Mutating a nanobody against a DUF5348 domain-containing protein

The target, a DUF5348 domain-containing protein from Ktedonobacterales: MRKRVREGILIRDENKRYCLHELGVPLERALTFTSGYSAEIWLNREWIAGCIEGDGQDYWFFVEGGRRFLLPEHMKARYTELH

The starting nanobody: QVQLQESGGGLVQAGGSLRLSCAVSGSISNIVSVDWYRQAPGKQRELVASLASDGDTAYADSVKGRFTITRDNAKNTVYLQMNSLKPEDTAVYYCHALKLRSRGSYGYSTYWGQGTQVTVSS

Computed backbone of the complex, before any changes:
């Protein structure tokens, strides 16, 4: 079993969902984040781990330790998946 | 608001080379990648090569080692150097750009060129 790290830029689609734009991946195949995804965001020169949750209007990023903020757009993010 | 114009396609013998150009004009701020796609008759369009604004590149497995994507910032032009061409590379090649909308606006914009035919004969 191998981990695959997918890294890209968060962009919002027309349905206000966040997609991961990875270089070399067509947007039609971009990962779309929904509630329950664990991810990392590049913020203040470090990778911040957290969980993505939707509230019906916006998506929030819940950081370990209980802090939360609106999921930032145009920010670098990565998602680790198991194969 | 972004215009993409491809050039450099044509007929070439297998094993030969071509260089495609994509001239980028218009409102080019916030373009985060310029890409080459291709579509052969009867097939789905496929991503061939990508160039990020920070200089990173990515290639389809079928073209790695043979194709190179580069940029000339002075000319706002992106190139696809295609070497060791095979009949399977025959397709219409399209330039594509991804532009992020300003922060606080939803979505992104994509732009396509008209395409340039590449034909690789045996």
């Amino acid at each position: 079993m191998r981990k695959r790290v997918r890294e890209g830029i968060l962009i919002r689609d027309e349905n206000k969902r966040y997609c991961l734009h990875e270089l070399g991946v067509p947007l039609e195949r971009a990962l779309t984040f929904t509630s329950g995804y664990s991810a990392e965001i590049w913020l203040n020169r470090e990778w911040i781990a957290g969980c993505i949750e939707g509230d019906g209007q916006d998506y929030w990023f819940f950081v370990e330790g209980g802090r939360r903020f609106l999921l930032p757009e145009h920010m670098k993010a990565r998602y680790t998946e198991l194969h | 608001q972004v215009q993409l114009q491809e050039s450099g396609g044509g007929l070439v013998q297998a094993g030969g080379s071509l260089r495609l150009s994509c001239a980028v004009s218009g409102s080019i701020s916030n373009i985060v990648s310029v890409d080459w796609y291709r579509q052969a008759p009867g097939k789905q369009r496929e991503l061939v090569a990508s160039l990020a604004s920070d200089g990173d590149t990515a290639y389809a497995d079928s073209v790695k080692g043979r194709f190179t994507i580069t940029r000339d910032n002075a000319k706002n032009t992106v190139y696809l150097q295609m070497n060791s061409l095979k009949p399977e590379d025959t397709a219409v090649y399209y330039c594509h750009a991804l532009k992020l909308r300003s922060r606080g606006s939803y979505g992104y914009s994509t732009y396509w060129g008209q395409g340039t035919q590449v034909t690789v004969s045996s």

Residues are numbered sequentially along each chain, not by an antibody scheme. All structures and outcomes here are computed predictions, and none has been checked by experiment.

The site combines strand residues of the target, including I11, R12, K16, H21 and H74, with a largely nonpolar loop running from L23 to L27. At the start, the binder's framework L47 lies against target G24, V25 and P26, while S50, A52 and A58 of CDR2 gather around target L23. CDR3 covers the rest: L98 rests on target H21 and L27, L100 on I11 and H74, Y106 on R12 and K16, and Y108 on I11 and L27. Binder G107 makes a main-chain hydrogen bond with the backbone of target R12.

The first variant is T110S, in CDR3, where the threonine only grazes target L27. This form of the binder is predicted to grip the target less tightly, and the starting design stays. The variant has no reliable placement on the target, so its contacts cannot be read. Serine lacks threonine's methyl group and may offer L27 even less surface, though so light a contact is a thin explanation.

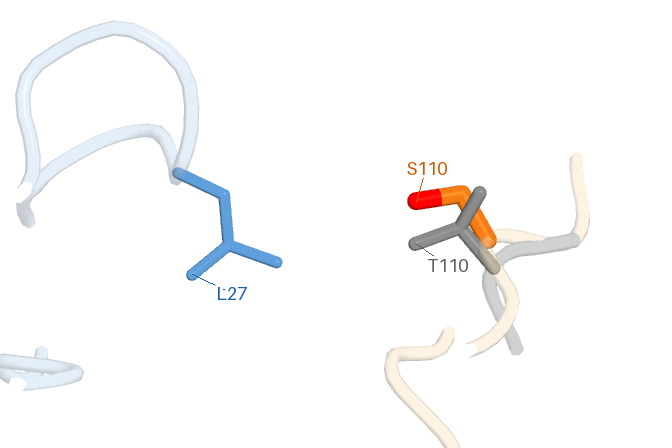
Close-up of T110S near target L27, with the old side chain in gray, the new one in orange and target residues in blue. Each close-up shows one of several predicted models, with close polar atoms joined by dashes; some don't hold up in repeat predictions, and the text doesn't count them.

S33V changes a CDR1 serine that sits at the fringe of target H21 and L23. The mutation is predicted to make the nanobody bind better, and it is carried forward. The valine packs against both residues, although binder L98 gives up its packing on target L27. A small hydrophobic side chain probably fills the space beside the histidine ring and the leucine better than a hydroxyl does.

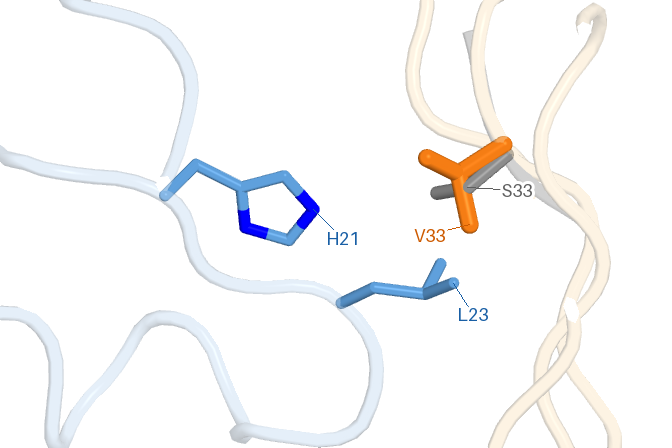
Close-up of S33V with target H21 and L23.

L100N/G107L alters two CDR3 positions. In the best design so far, L100 rests on target H74 and the backbone of G107 hydrogen-bonds to target E73. The variant's predicted affinity falls sharply, and it is set aside. No convincing complex emerges. Asparagine would replace a nonpolar contact with an amide, and leucine would add bulk where the main chain approaches the target, but this pair cannot tell us how much each matters.

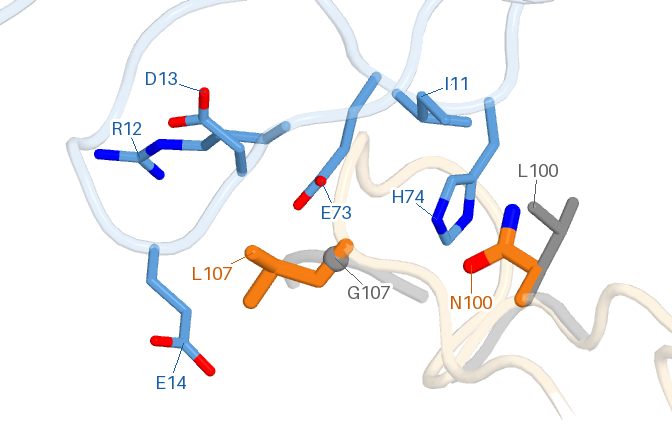
Close-up of L100N/G107L with target I11, R12, D13, E14, E73 and H74.

In CDR2, L51F/A52V enlarges two neighbors: L51, which brushes target L23, and A52, which packs against it. The calculation suggests much poorer binding, so neither is kept. The variant's position on the target is uncertain. Both replacements are hydrophobic, which points to size or shape as the trouble. Valine may crowd L23, or phenylalanine may disturb the way CDR2 sits.

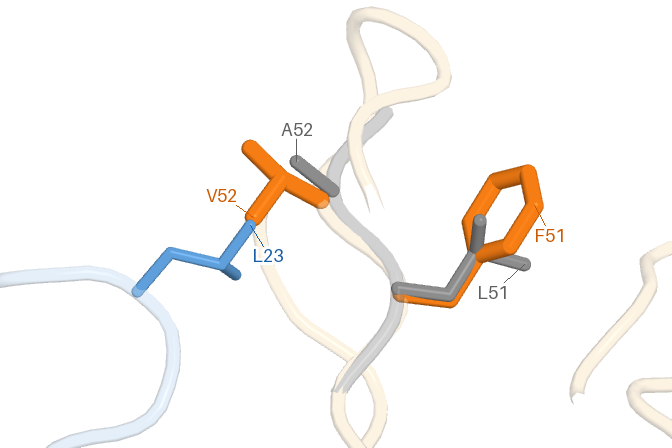
Close-up of L51F/A52V with target L23.

T57H replaces another CDR2 residue in marginal contact with target L23. Grafting it onto the best design so far leaves the predicted grip about the same, and the threonine is retained. The histidine also just skims L23. This position probably lies too far toward the rim for the swap to matter.

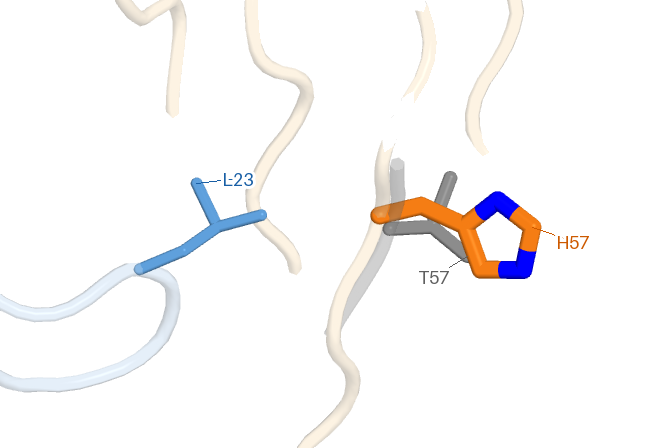
Close-up of T57H with target L23.

S50R/G107S changes the CDR2 serine that packs on target L23, together with the CDR3 glycine whose backbone bonds to target E73. This form is expected to hold the target far less tightly and is dropped. It cannot be placed with any confidence. A long, charged arginine seems a poor match for a close fit against leucine, and even serine may restrict the backbone at 107. Either could account for the loss.

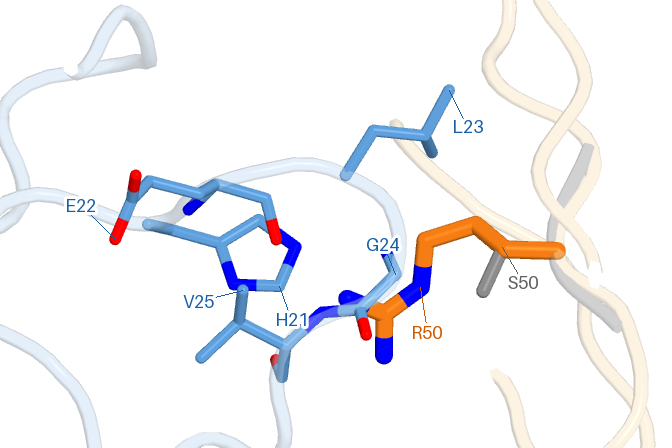
Close-up of S50R/G107S with the target stretch from H21 to V25.

S50P/Y108F pairs a different replacement of that serine, beside target L23, with a change to the CDR3 tyrosine lying across target I11 and L27. Together they make the modelled binding much worse, and both are discarded. There is no dependable pose to inspect. Phenylalanine keeps the ring, whereas proline removes a backbone NH and could distort the strand leading into CDR2. That makes proline the likelier suspect, but a role for the tyrosine hydroxyl is not excluded.

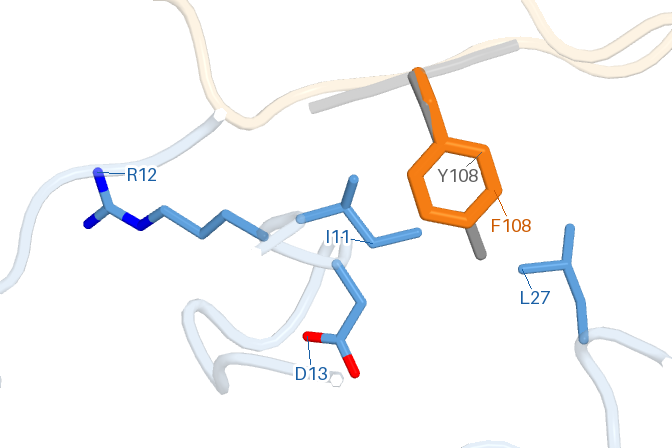
Close-up of Y108F with target I11, R12, D13 and L27.

L98I/Y108G falls entirely within CDR3, where L98 leans on target H21 and Y108 covers target I11 and L27. Predicted affinity decreases steeply, and the best design so far stands. The model finds no clear way to seat the variant. Glycine removes the whole ring from a hydrophobic patch, and isoleucine moves a branch closer to the backbone, so packing may suffer at both positions.

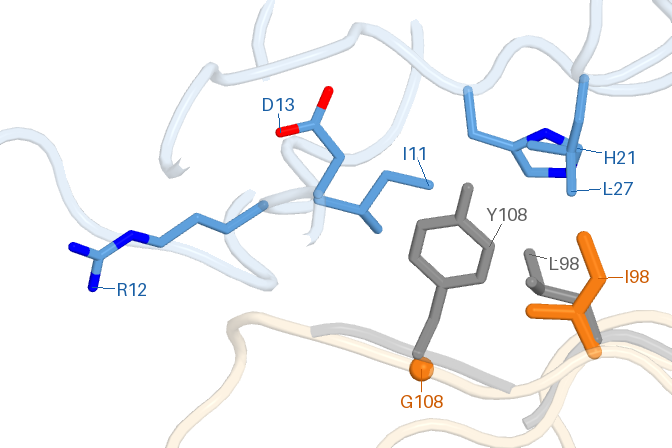
Close-up of L98I/Y108G with target I11, R12, D13, H21 and L27.

V33I/L100G lengthens the valine against target H21 and L23 and removes the leucine side chain that rests on target H74. The prediction is for poorer binding, and the pair is not adopted. The arrangement of the complex is again unresolved. Losing the H74 contact is a plausible cause, though isoleucine could also be a little large for position 33.

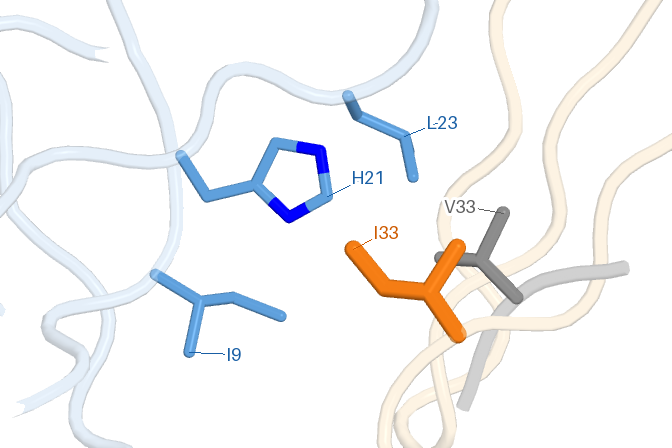
Close-up of V33I with target I9, H21 and L23.

V33L/S50N changes two binder residues that both pack on target L23, with V33 also meeting target H21. Adding these mutations greatly loosens the predicted grip, so they are left behind. No trustworthy binding geometry results. Both side chains grow, and together they may leave too little room for L23.

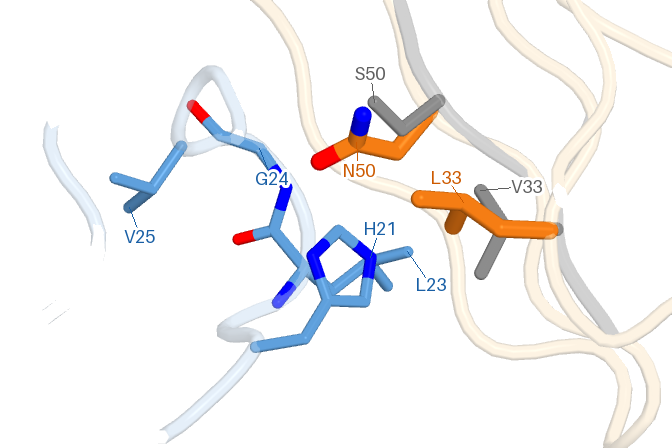
Close-up of V33L/S50N with target H21, L23, G24 and V25.

V33D/S50T revisits the same two positions, facing target H21 and L23. This form is computed to grip far less tightly and is not kept. Its contacts are unknown because the pose is poorly defined. Aspartate would put a charge against leucine, where shedding its water is likely to be costly, and threonine's extra methyl may be a further burden.

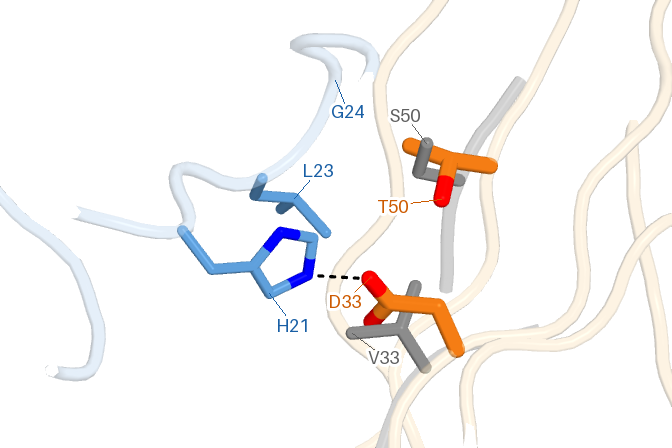
Close-up of V33D/S50T with target H21, L23 and G24.

T110R returns to the CDR3 threonine at the edge of target L27. It is predicted to make the nanobody bind better, and it joins S33V in the best design so far. The arginine packs on L27 and forms a salt bridge with target E28. Its shape seems well suited here, with an aliphatic stem to lie along the leucine and a positive tip to meet the glutamate. Alongside the loss with serine, this suggests that the position rewards reach.

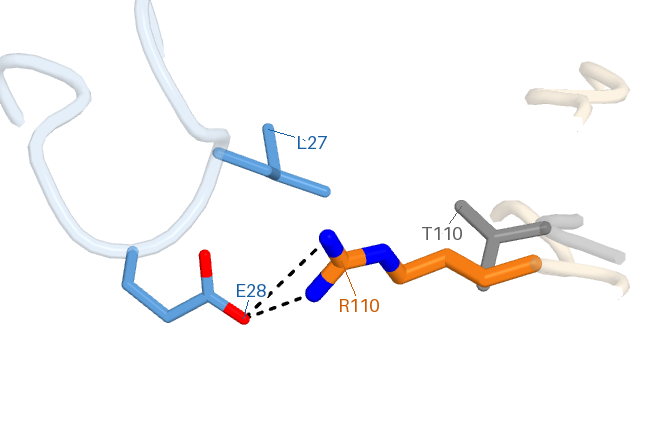
Close-up of T110R with target L27 and E28.

G107L now appears alone, replacing a glycine that in the current model hydrogen-bonds to target R12, backbone to backbone. Predicted affinity drops heavily, and glycine stays. The variant has no well-determined pose, but here the loss belongs to a single mutation. CDR3 probably needs either the close approach or the backbone angles that glycine allows. That would also fit the earlier pairs containing leucine or serine at 107, without clearing their partner mutations.

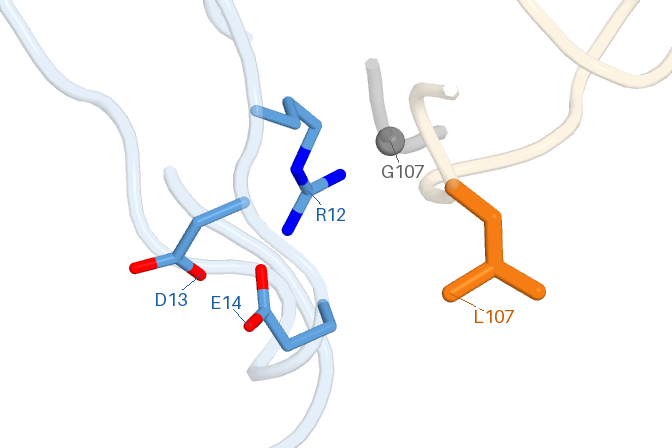
Close-up of G107L with target R12, D13 and E14.

V32I/D56N combines a CDR1 valine that has no consistent target contact with a CDR2 aspartate that lightly touches target L23. The calculation suggests better binding, and both are carried forward. I32 now just reaches target H21, while N56 remains on the margin of L23. These faint contacts do not really explain the gain. A little more nonpolar surface or the removal of a negative charge could help, and the two cannot be separated.

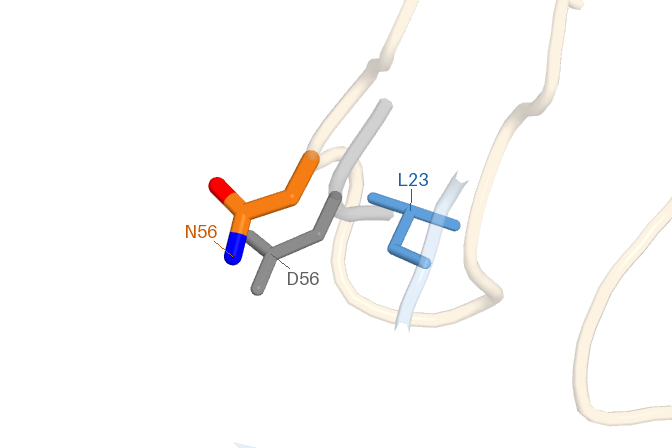
Close-up of D56N with target L23.

Y106P/S109D changes the CDR3 tyrosine that packs on target R12 and a nearby serine with no lasting target contact. Placed on the best design so far, the pair improves the predicted grip and is retained. P106 packs against target D13 and E14, while D109 still makes no regular contact. Proline may hold the loop in a shape that fits this edge of the site, but the aspartate could also act on loop conformation, so the credit stays with the pair.

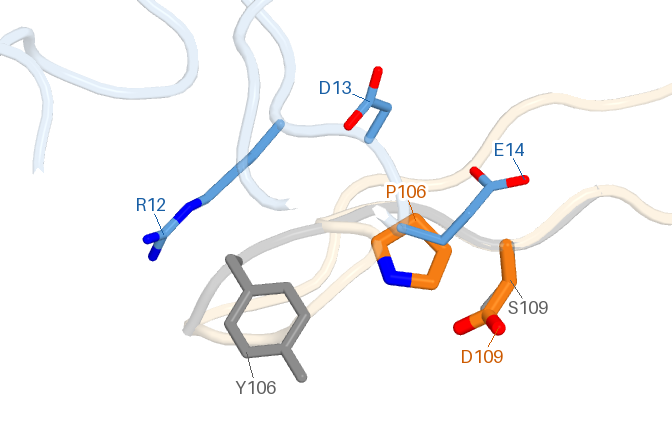
Close-up of Y106P/S109D with target R12, D13 and E14.

V33S/S50T restores the original serine at 33, where valine now packs on target H21, and adds a methyl to S50 against target L23. This form is predicted to grip much less tightly and is set aside. The model cannot settle on a complex. The reversion presumably gives up the packing that valine brought. S50T may contribute too, but both of its appearances come with a polar residue at 33, so its own effect is unknown.

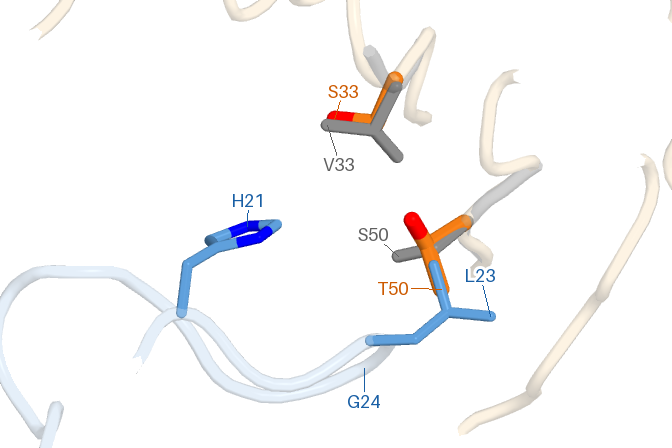
Close-up of V33S/S50T with target H21, L23 and G24.

The best design overall carries V32I/S33V/D56N/Y106P/S109D/T110R, and its sequence is: QVQLQESGGGLVQAGGSLRLSCAVSGSISNIIVVDWYRQAPGKQRELVASLASDGNTAYADSVKGRFTITRDNAKNTVYLQMNSLKPEDTAVYYCHALKLRSRGSPGYDRYWGQGTQVTVSS

It is predicted to bind far better than the starting nanobody, although confidence in its interface is only moderate. In this model, binder Y37 joins L47 against target P26, and L98 again packs on target L27 as well as H21. Binder S105 hydrogen-bonds to the backbone of target D13 and E14, and the backbone of G107 bonds to target H74 as well as R12.

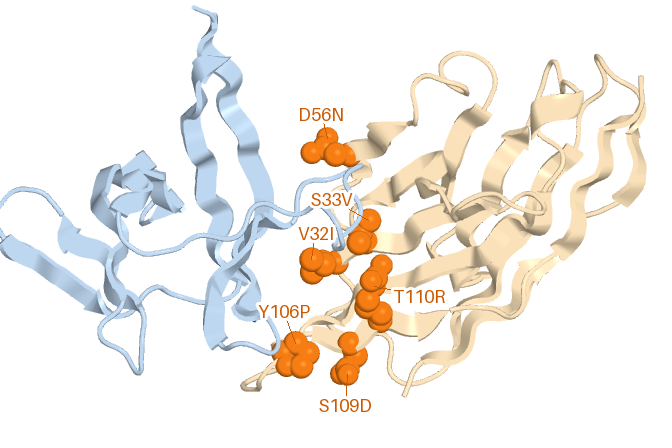
The whole final complex, with the target in pale blue, the binder in pale orange and side chains that differ from the start as orange spheres.

For this target, the predictions favor a close, mostly nonpolar fit around H21 and the L23 to L27 loop. On the binder, that means valine at 33 against target H21, small residues at 50, 52 and 58 around target L23, and framework Y37 and L47 against the loop. In CDR3, they favor keeping L98, L100 and Y108 over the target's H21, H74, I11 and L27, with glycine at 107 for the backbone bond to target R12. At 110 they favor a long, positive side chain that can lie on target L27 and reach E28. Proline at 106 suits target D13 and E14, though it is supported only together with D109, as I32 is only together with N56.

The clearest things to avoid are leucine at 107 and shortening 110 to serine. The predictions also disfavor crowding or charging the space around target L23 and stripping the large hydrophobic side chains from CDR3. Those warnings rest on paired mutations, so they are firmer for each region than for any one residue.